# Side-chain edits in a minibinder against a Spy/CpxP family chaperone

The target was a Spy/CpxP family protein refolding chaperone from Enterobacterales.

Target sequence: MKNMFKIAMMATVLAFSGVASASNSTETLPQDNLAQQLKLTPEQMKTVKTLREDAEKEISKINTDALTQDAIVQMFHTGVWDDTVAKKQLTAISDIQGQVRYQRAKYLFNVSRVLTTEQKQQLQQMLIEKQLY

Starting binder sequence: SYELAMQIEELARQYEETLAAAKNNPNASDLAFDLIDFIETLVIIAPANGDDPKAQRSLIRILRENIAFARSLLQ

All structures and effects on binding described here were computed predictions, not measurements.

## F38M+V43W+P47S

The first candidate carried three edits in binder helix 2. In the starting design, the initial reference, F38 rested against target L67 and I93, V43 grazed target L14, and P47 lay against target S17.

The variant was predicted to keep roughly the affinity of the reference and was set aside. M38 met the same partners, W43 reached target V13 and S17, and S47 only brushed target V19. The binder shifted, bringing its I44 against target I59 and its N49 against target S60. Methionine plausibly covered the same hydrophobic patch as phenylalanine, although the edits could have offset one another.

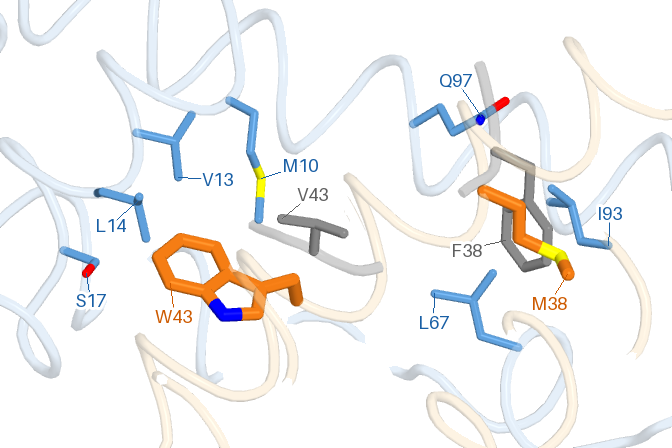
Binder edits F38M and V43W, with old side chains in gray, new ones in orange, and target residues including V13, S17, L67 and I93 in blue. Each close-up shows one of several predicted models, with close polar atoms joined by dashes; some don't hold up in repeat predictions, and the text doesn't count them.

## D34E+D37I+E65D

In binder helix 2, D34 had no stable partner and D37 grazed target Q97 and R101. In helix 3, E65 sat near the similarly charged target D70.

Predicted affinity fell sharply relative to the reference, and the edits were dropped. The binder could not be placed reliably, so no new contacts could explain the loss or tie it to one edit.

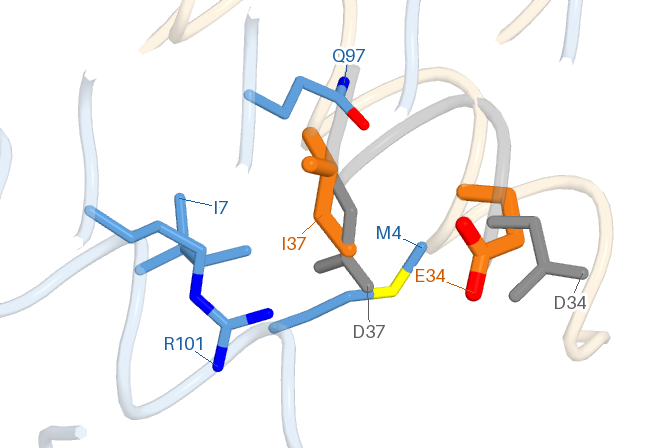
Binder edits D37I and D34E with target M4, I7, Q97 and R101.

## K23E

This edit reversed a charge in binder helix 1, where K23 lightly touched target K6 and Y133.

Checked in silico, K23E looked like a downgrade and was not kept. No dependable binding arrangement emerged, leaving the cause unclear.

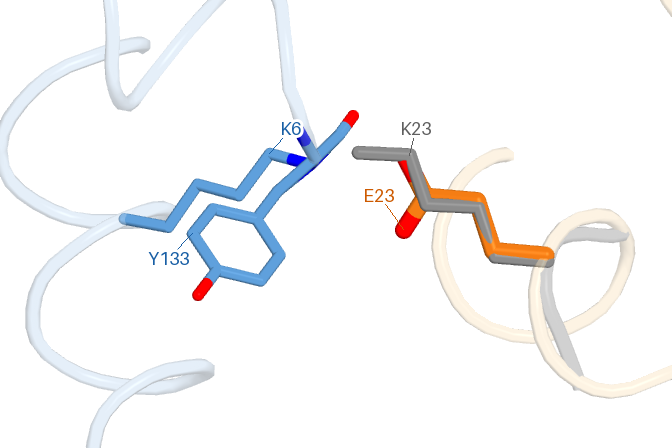
Binder edit K23E near target K6 and Y133, with the variant laid onto the earlier design's pose.

## N49K

Binder N49, at the end of helix 2, made only glancing contact with target S60. This candidate put lysine there.

With the reference as the baseline, N49K greatly raised predicted affinity, and the candidate became the new reference. K49 lay against target S60 and hydrogen-bonded to the backbone of target S60 and I62. The binder also resettled, so that its T41 met target I96 and its I44 and I45 met target I59. Lysine is longer than asparagine and ends in a charged hydrogen-bond donor. That reach probably let it engage backbone carbonyls where a target helix gives way to a loop, which may also have seated helix 2 more snugly.

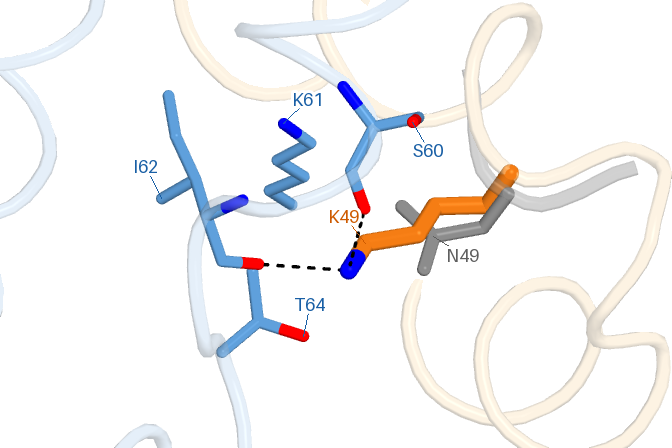
Binder edit N49K with target S60, K61, I62 and T64, the old binder laid onto the new pose.

## E16R+L19R+L35V

With K49 in place, this candidate changed binder E16 and L19 in helix 1 and L35 in helix 2. E16 brushed target S21, while neither leucine had a lasting target contact.

The variant was expected to bind about as well as the reference, which stayed. R16 skimmed target S21 and N24, and R19 and V35 found no steady partner. Such marginal contact probably offered little to gain.

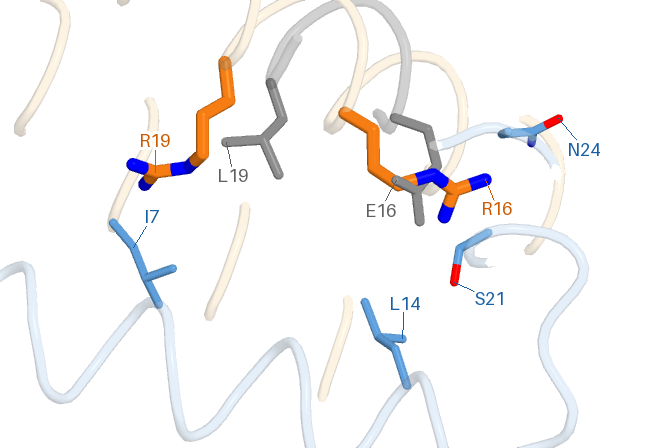
Binder edits E16R and L19R with target I7, L14, S21 and N24.

## L19I

Binder L19, which had no regular target partner from its place in helix 1, became its isomer isoleucine.

Modelled affinity was maintained, and the reference stood. I19 also stayed out of the interface, though a shift brought binder E65 against target Q69. The shape of residue 19 seemed to matter little.

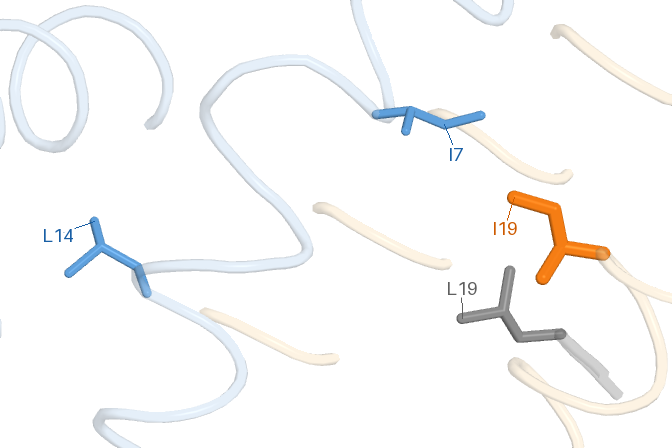
Binder edit L19I with target I7 and L14.

## N27Q

Binder N27 lay in the loop between helices 1 and 2, without a persistent target contact. Glutamine lengthened it by one carbon.

In silico, the edit looked like a wash and was left out. The binder moved, but Q27 gained no partner, as seemed reasonable for a similar amide outside the interface.

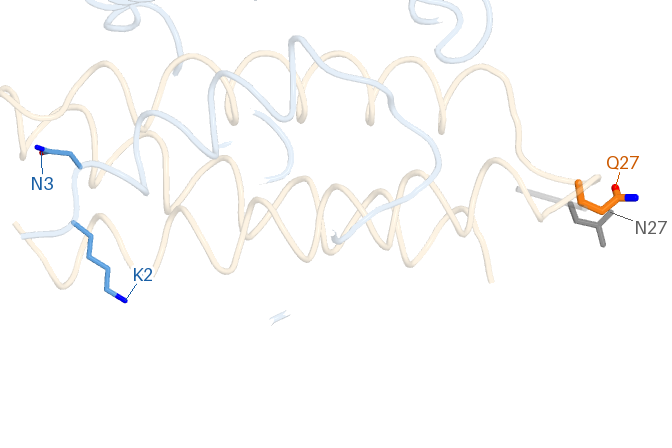
Binder edit N27Q with target K2 and N3.

## A28L

In the same binder loop, A28 also lacked a steady target contact. It was replaced by the bulkier leucine.

Against the reference, A28L lowered predicted affinity and was rejected. L28 did not engage the target, but the binder repositioned. Its K23 gained target F5, while its L31 lost target F76, its T41 lost target I96, and its I44 lost target I59. The added bulk may have altered the loop and thus the seating of helix 2, which would explain how a residue with no target contact could cost hydrophobic packing elsewhere.

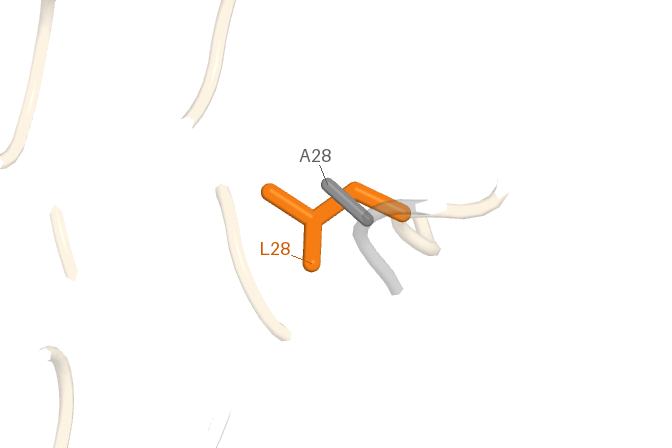
Binder edit A28L, with the old binder laid onto the new pose and no target residue near enough to draw.

## P26D

Binder P26, another loop residue without a stable target partner, became aspartate.

The P26D variant was predicted to match the reference and was not carried forward. D26 stayed unengaged, although the shifted binder formed a salt bridge from its D30 to target K2. That pair may have been worth little, as is common for charges exposed to water.

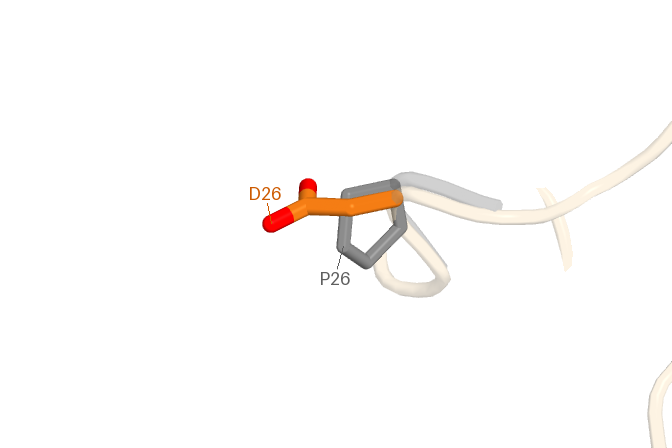
Binder edit P26D, with the old binder laid onto the new pose and no target residue within drawing range.

## A28Y+D37S+T41H

Binder A28 had no consistent target contact, and D37 in helix 2 only skimmed target Q97 and R101. One turn along, T41 nestled against target I96, Q97 and V100.

Computed affinity decreased, so the reference was retained. Y28 found no partner, and S37 kept the same faint contacts. H41 hydrogen-bonded to target Q97 and pressed against Q97, V100 and R101, but lost I96. Binder F38 also gained target Q97, and binder E65 gained target Q69. Bulk at position 28 was a plausible cause, given A28L, but the other edits could have contributed. A new hydrogen bond did not guarantee a better candidate.

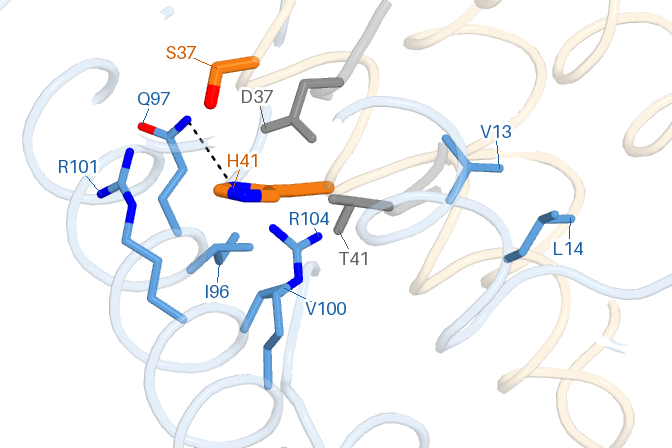
Binder edits T41H and D37S with target residues including I96, Q97, V100 and R101.

## E9Y+L19Y+I44T

Binder E9 and L19 in helix 1 had no lasting target contacts. I44 in helix 2 leaned on target I59, V100 and R104.

The computed result looked like a tie, and the reference stayed. Y9 reached target V19, while Y19 remained unpartnered. T44 kept target V100 and hydrogen-bonded to R104, but gave up I59. Binder I62 also lost target Q69. The new contacts may have balanced the lost packing.

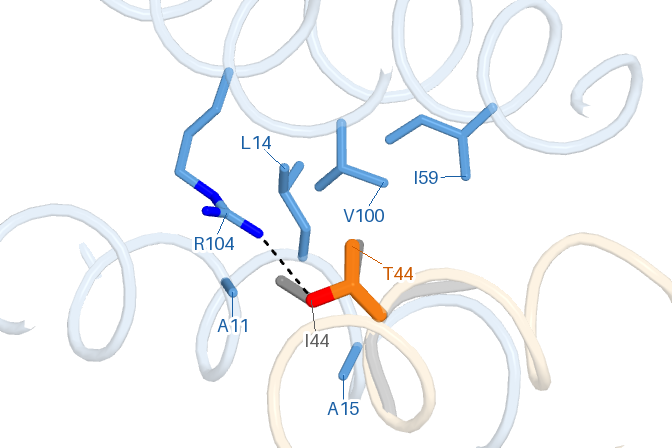
Binder edit I44T with target residues including I59, V100 and R104, the old binder laid onto the new pose.

## I45V

Binder I45 in helix 2 sat against target I59, T64 and V100. Valine shortened it by one carbon.

I45V kept predicted affinity at the reference level and was not adopted. V45 retained only target I59. A smaller branched hydrophobic residue apparently sufficed, perhaps because neighboring binder residues still covered target V100.

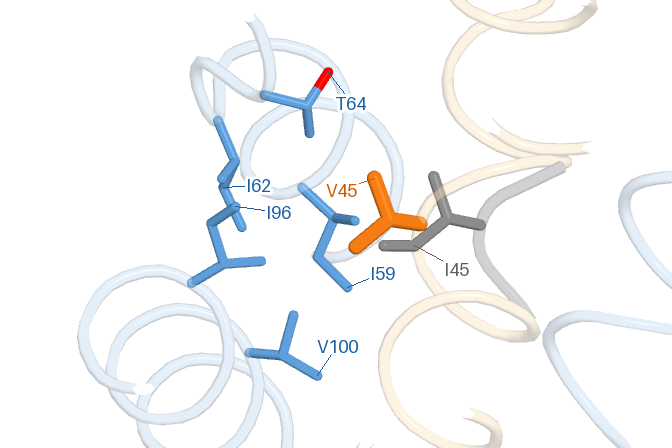
Binder edit I45V with target I59, I62, T64, I96 and V100.

## D30S

Binder D30, early in helix 2, formed a salt bridge with target K6. Serine removed its charge.

The variant was expected to retain the affinity of the reference, which remained in place. S30 had no stable target contact, suggesting that the salt bridge had contributed little.

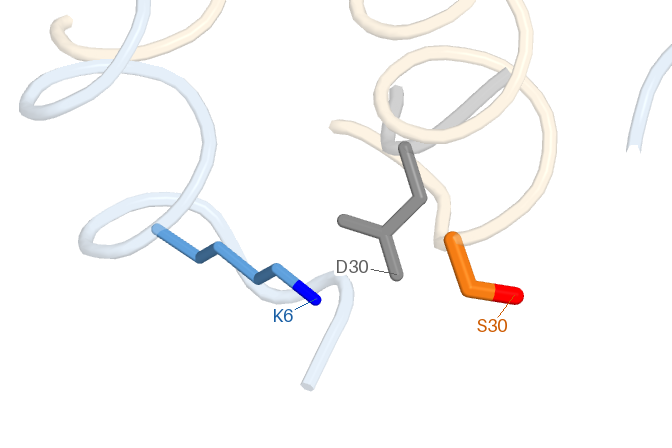
Binder edit D30S with target K6.

## R61K

Binder R61 in helix 3 lay against target Q69 and hydrogen-bonded to it. Lysine preserved the positive charge.

Predicted affinity held steady, and the reference was unchanged. K61 still touched target Q69 without the hydrogen bond, and binder E65 moved against Q69 too. Either the bond was dispensable or the added packing made up for it.

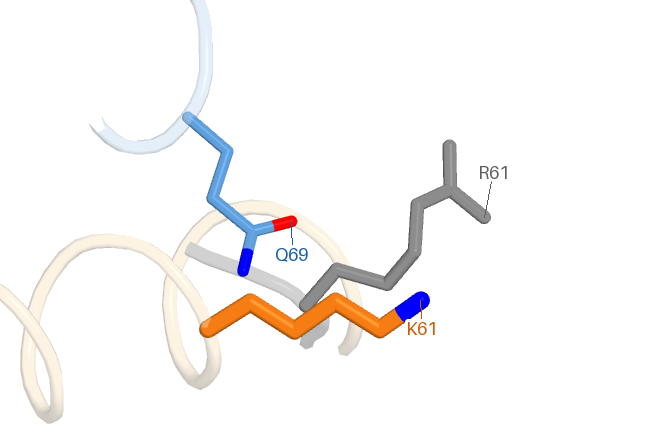
Binder edit R61K with target Q69.

## F33L

Binder F33 in helix 2 had no persistent target partner in the reference. This candidate exchanged it for leucine.

Checked computationally, F33L looked neutral and was set aside. L33 also stayed clear of the target, so the aromatic ring seemed unnecessary for the interface.

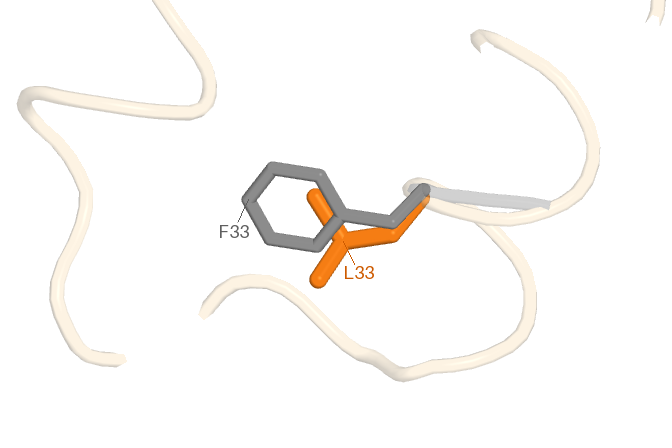
Binder edit F33L, with the old binder laid onto the new pose and no target residue close enough to show.

## F33M

The same unengaged binder F33 was next replaced by flexible methionine.

Relative to the reference, F33M left modelled affinity about level and was not kept. M33 reached target M4, while binder R61 and I62 lost their packing against target Q69. The gain and losses may have cancelled, or all may have been minor.

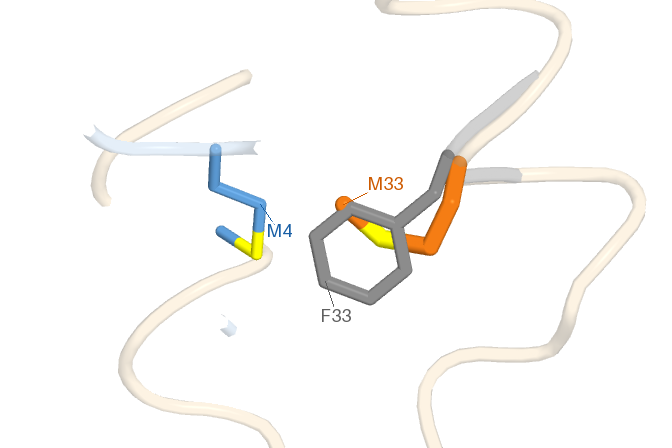
Binder edit F33M with target M4, the old binder laid onto the new pose.

## G50K+S58K+E65T

Binder G50, in the loop after helix 2, and S58, in helix 3, had no steady target contacts. Farther along helix 3, E65 touched target D70 and V73, placing its negative charge beside that of D70.

The variant was predicted to gain affinity and became the reference. K50 found no partner, but K58 hydrogen-bonded to the backbone of target D65 and L67. T65 hydrogen-bonded to target Q69 and fitted against Q69, D70 and V73. In the shifted complex, binder D30 paired with target K2.

K58 probably gripped the target loop much as K49 did. Threonine may also have relieved the repulsion with target D70, whereas the earlier E65D had preserved the negative charge. Because the three edits came together, none could be credited individually.

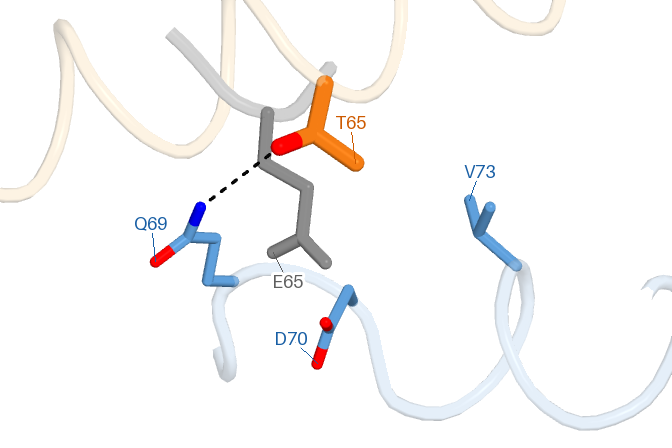
Binder edit E65T with target Q69, D70 and V73.

## P47R

In the updated reference, binder P47 in helix 2 rested on target V19. It was changed to arginine.

Computed affinity was essentially unchanged, and the edit was left out. R47 made no lasting contact, and the salt bridge between binder D30 and target K2 disappeared. Neither lost interaction appeared essential.

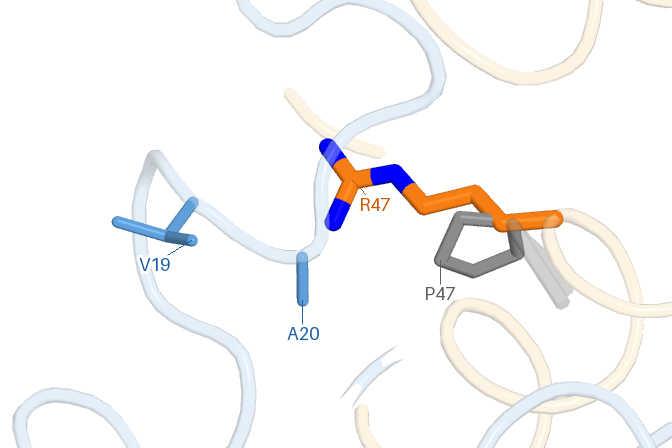
Binder edit P47R with target V19 and A20.

## L63M

Binder L63 in helix 3, which had no regular target contact, became methionine.

In silico this looked like an even trade, and the reference stood. M63 did not engage the target either, so the conservative swap probably left the interface undisturbed.

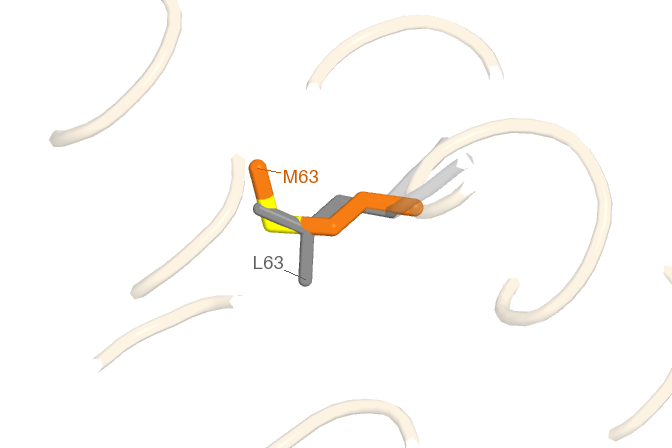
Binder edit L63M, with no target residue near enough to draw.

## The resulting design

The best design overall was N49K+G50K+S58K+E65T. It was predicted to bind far better than the starting design, with a confidently modelled interface.

Final binder sequence: SYELAMQIEELARQYEETLAAAKNNPNASDLAFDLIDFIETLVIIAPAKKDDPKAQRKLIRILRTNIAFARSLLQ

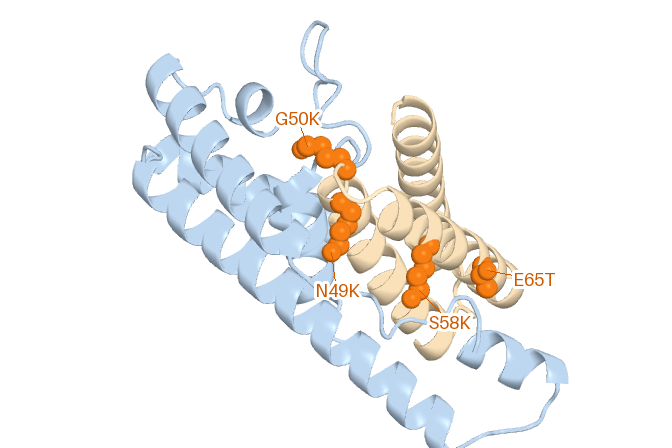
The whole final complex, with the target pale blue, the binder pale orange, and the side chains that differ from the start as orange spheres.

## What this target wants from a binder

The predictions favored a largely hydrophobic face on binder helix 2. F38 covered target L67 and I93, compact T41 fitted against target I96, Q97 and V100, and I44, I45 and A48 gathered around target I59. Binder L31, together with F69 from helix 3, extended this surface to target F76. There was some latitude: valine was tolerated at binder position 45, as were methionine at 38 and threonine at 44 within combined edits.

Along the target loop from I62 to D70, the predictions favored hydrogen-bond donors. Lysine at binder position 49, reaching the target backbone, had the clearest support. Lysine at 58 and a small, neutral polar residue at 65 were favored as part of a group that also included G50K.

The predictions argued against glutamate at binder position 23 and bulky residues at 28. Replacing D37, putting histidine at 41 and keeping an acid at 65 also looked unfavorable, though only on evidence from combined edits. Changing contacts with the target's N-terminal region through binder positions 30, 33 or 47 made little predicted difference.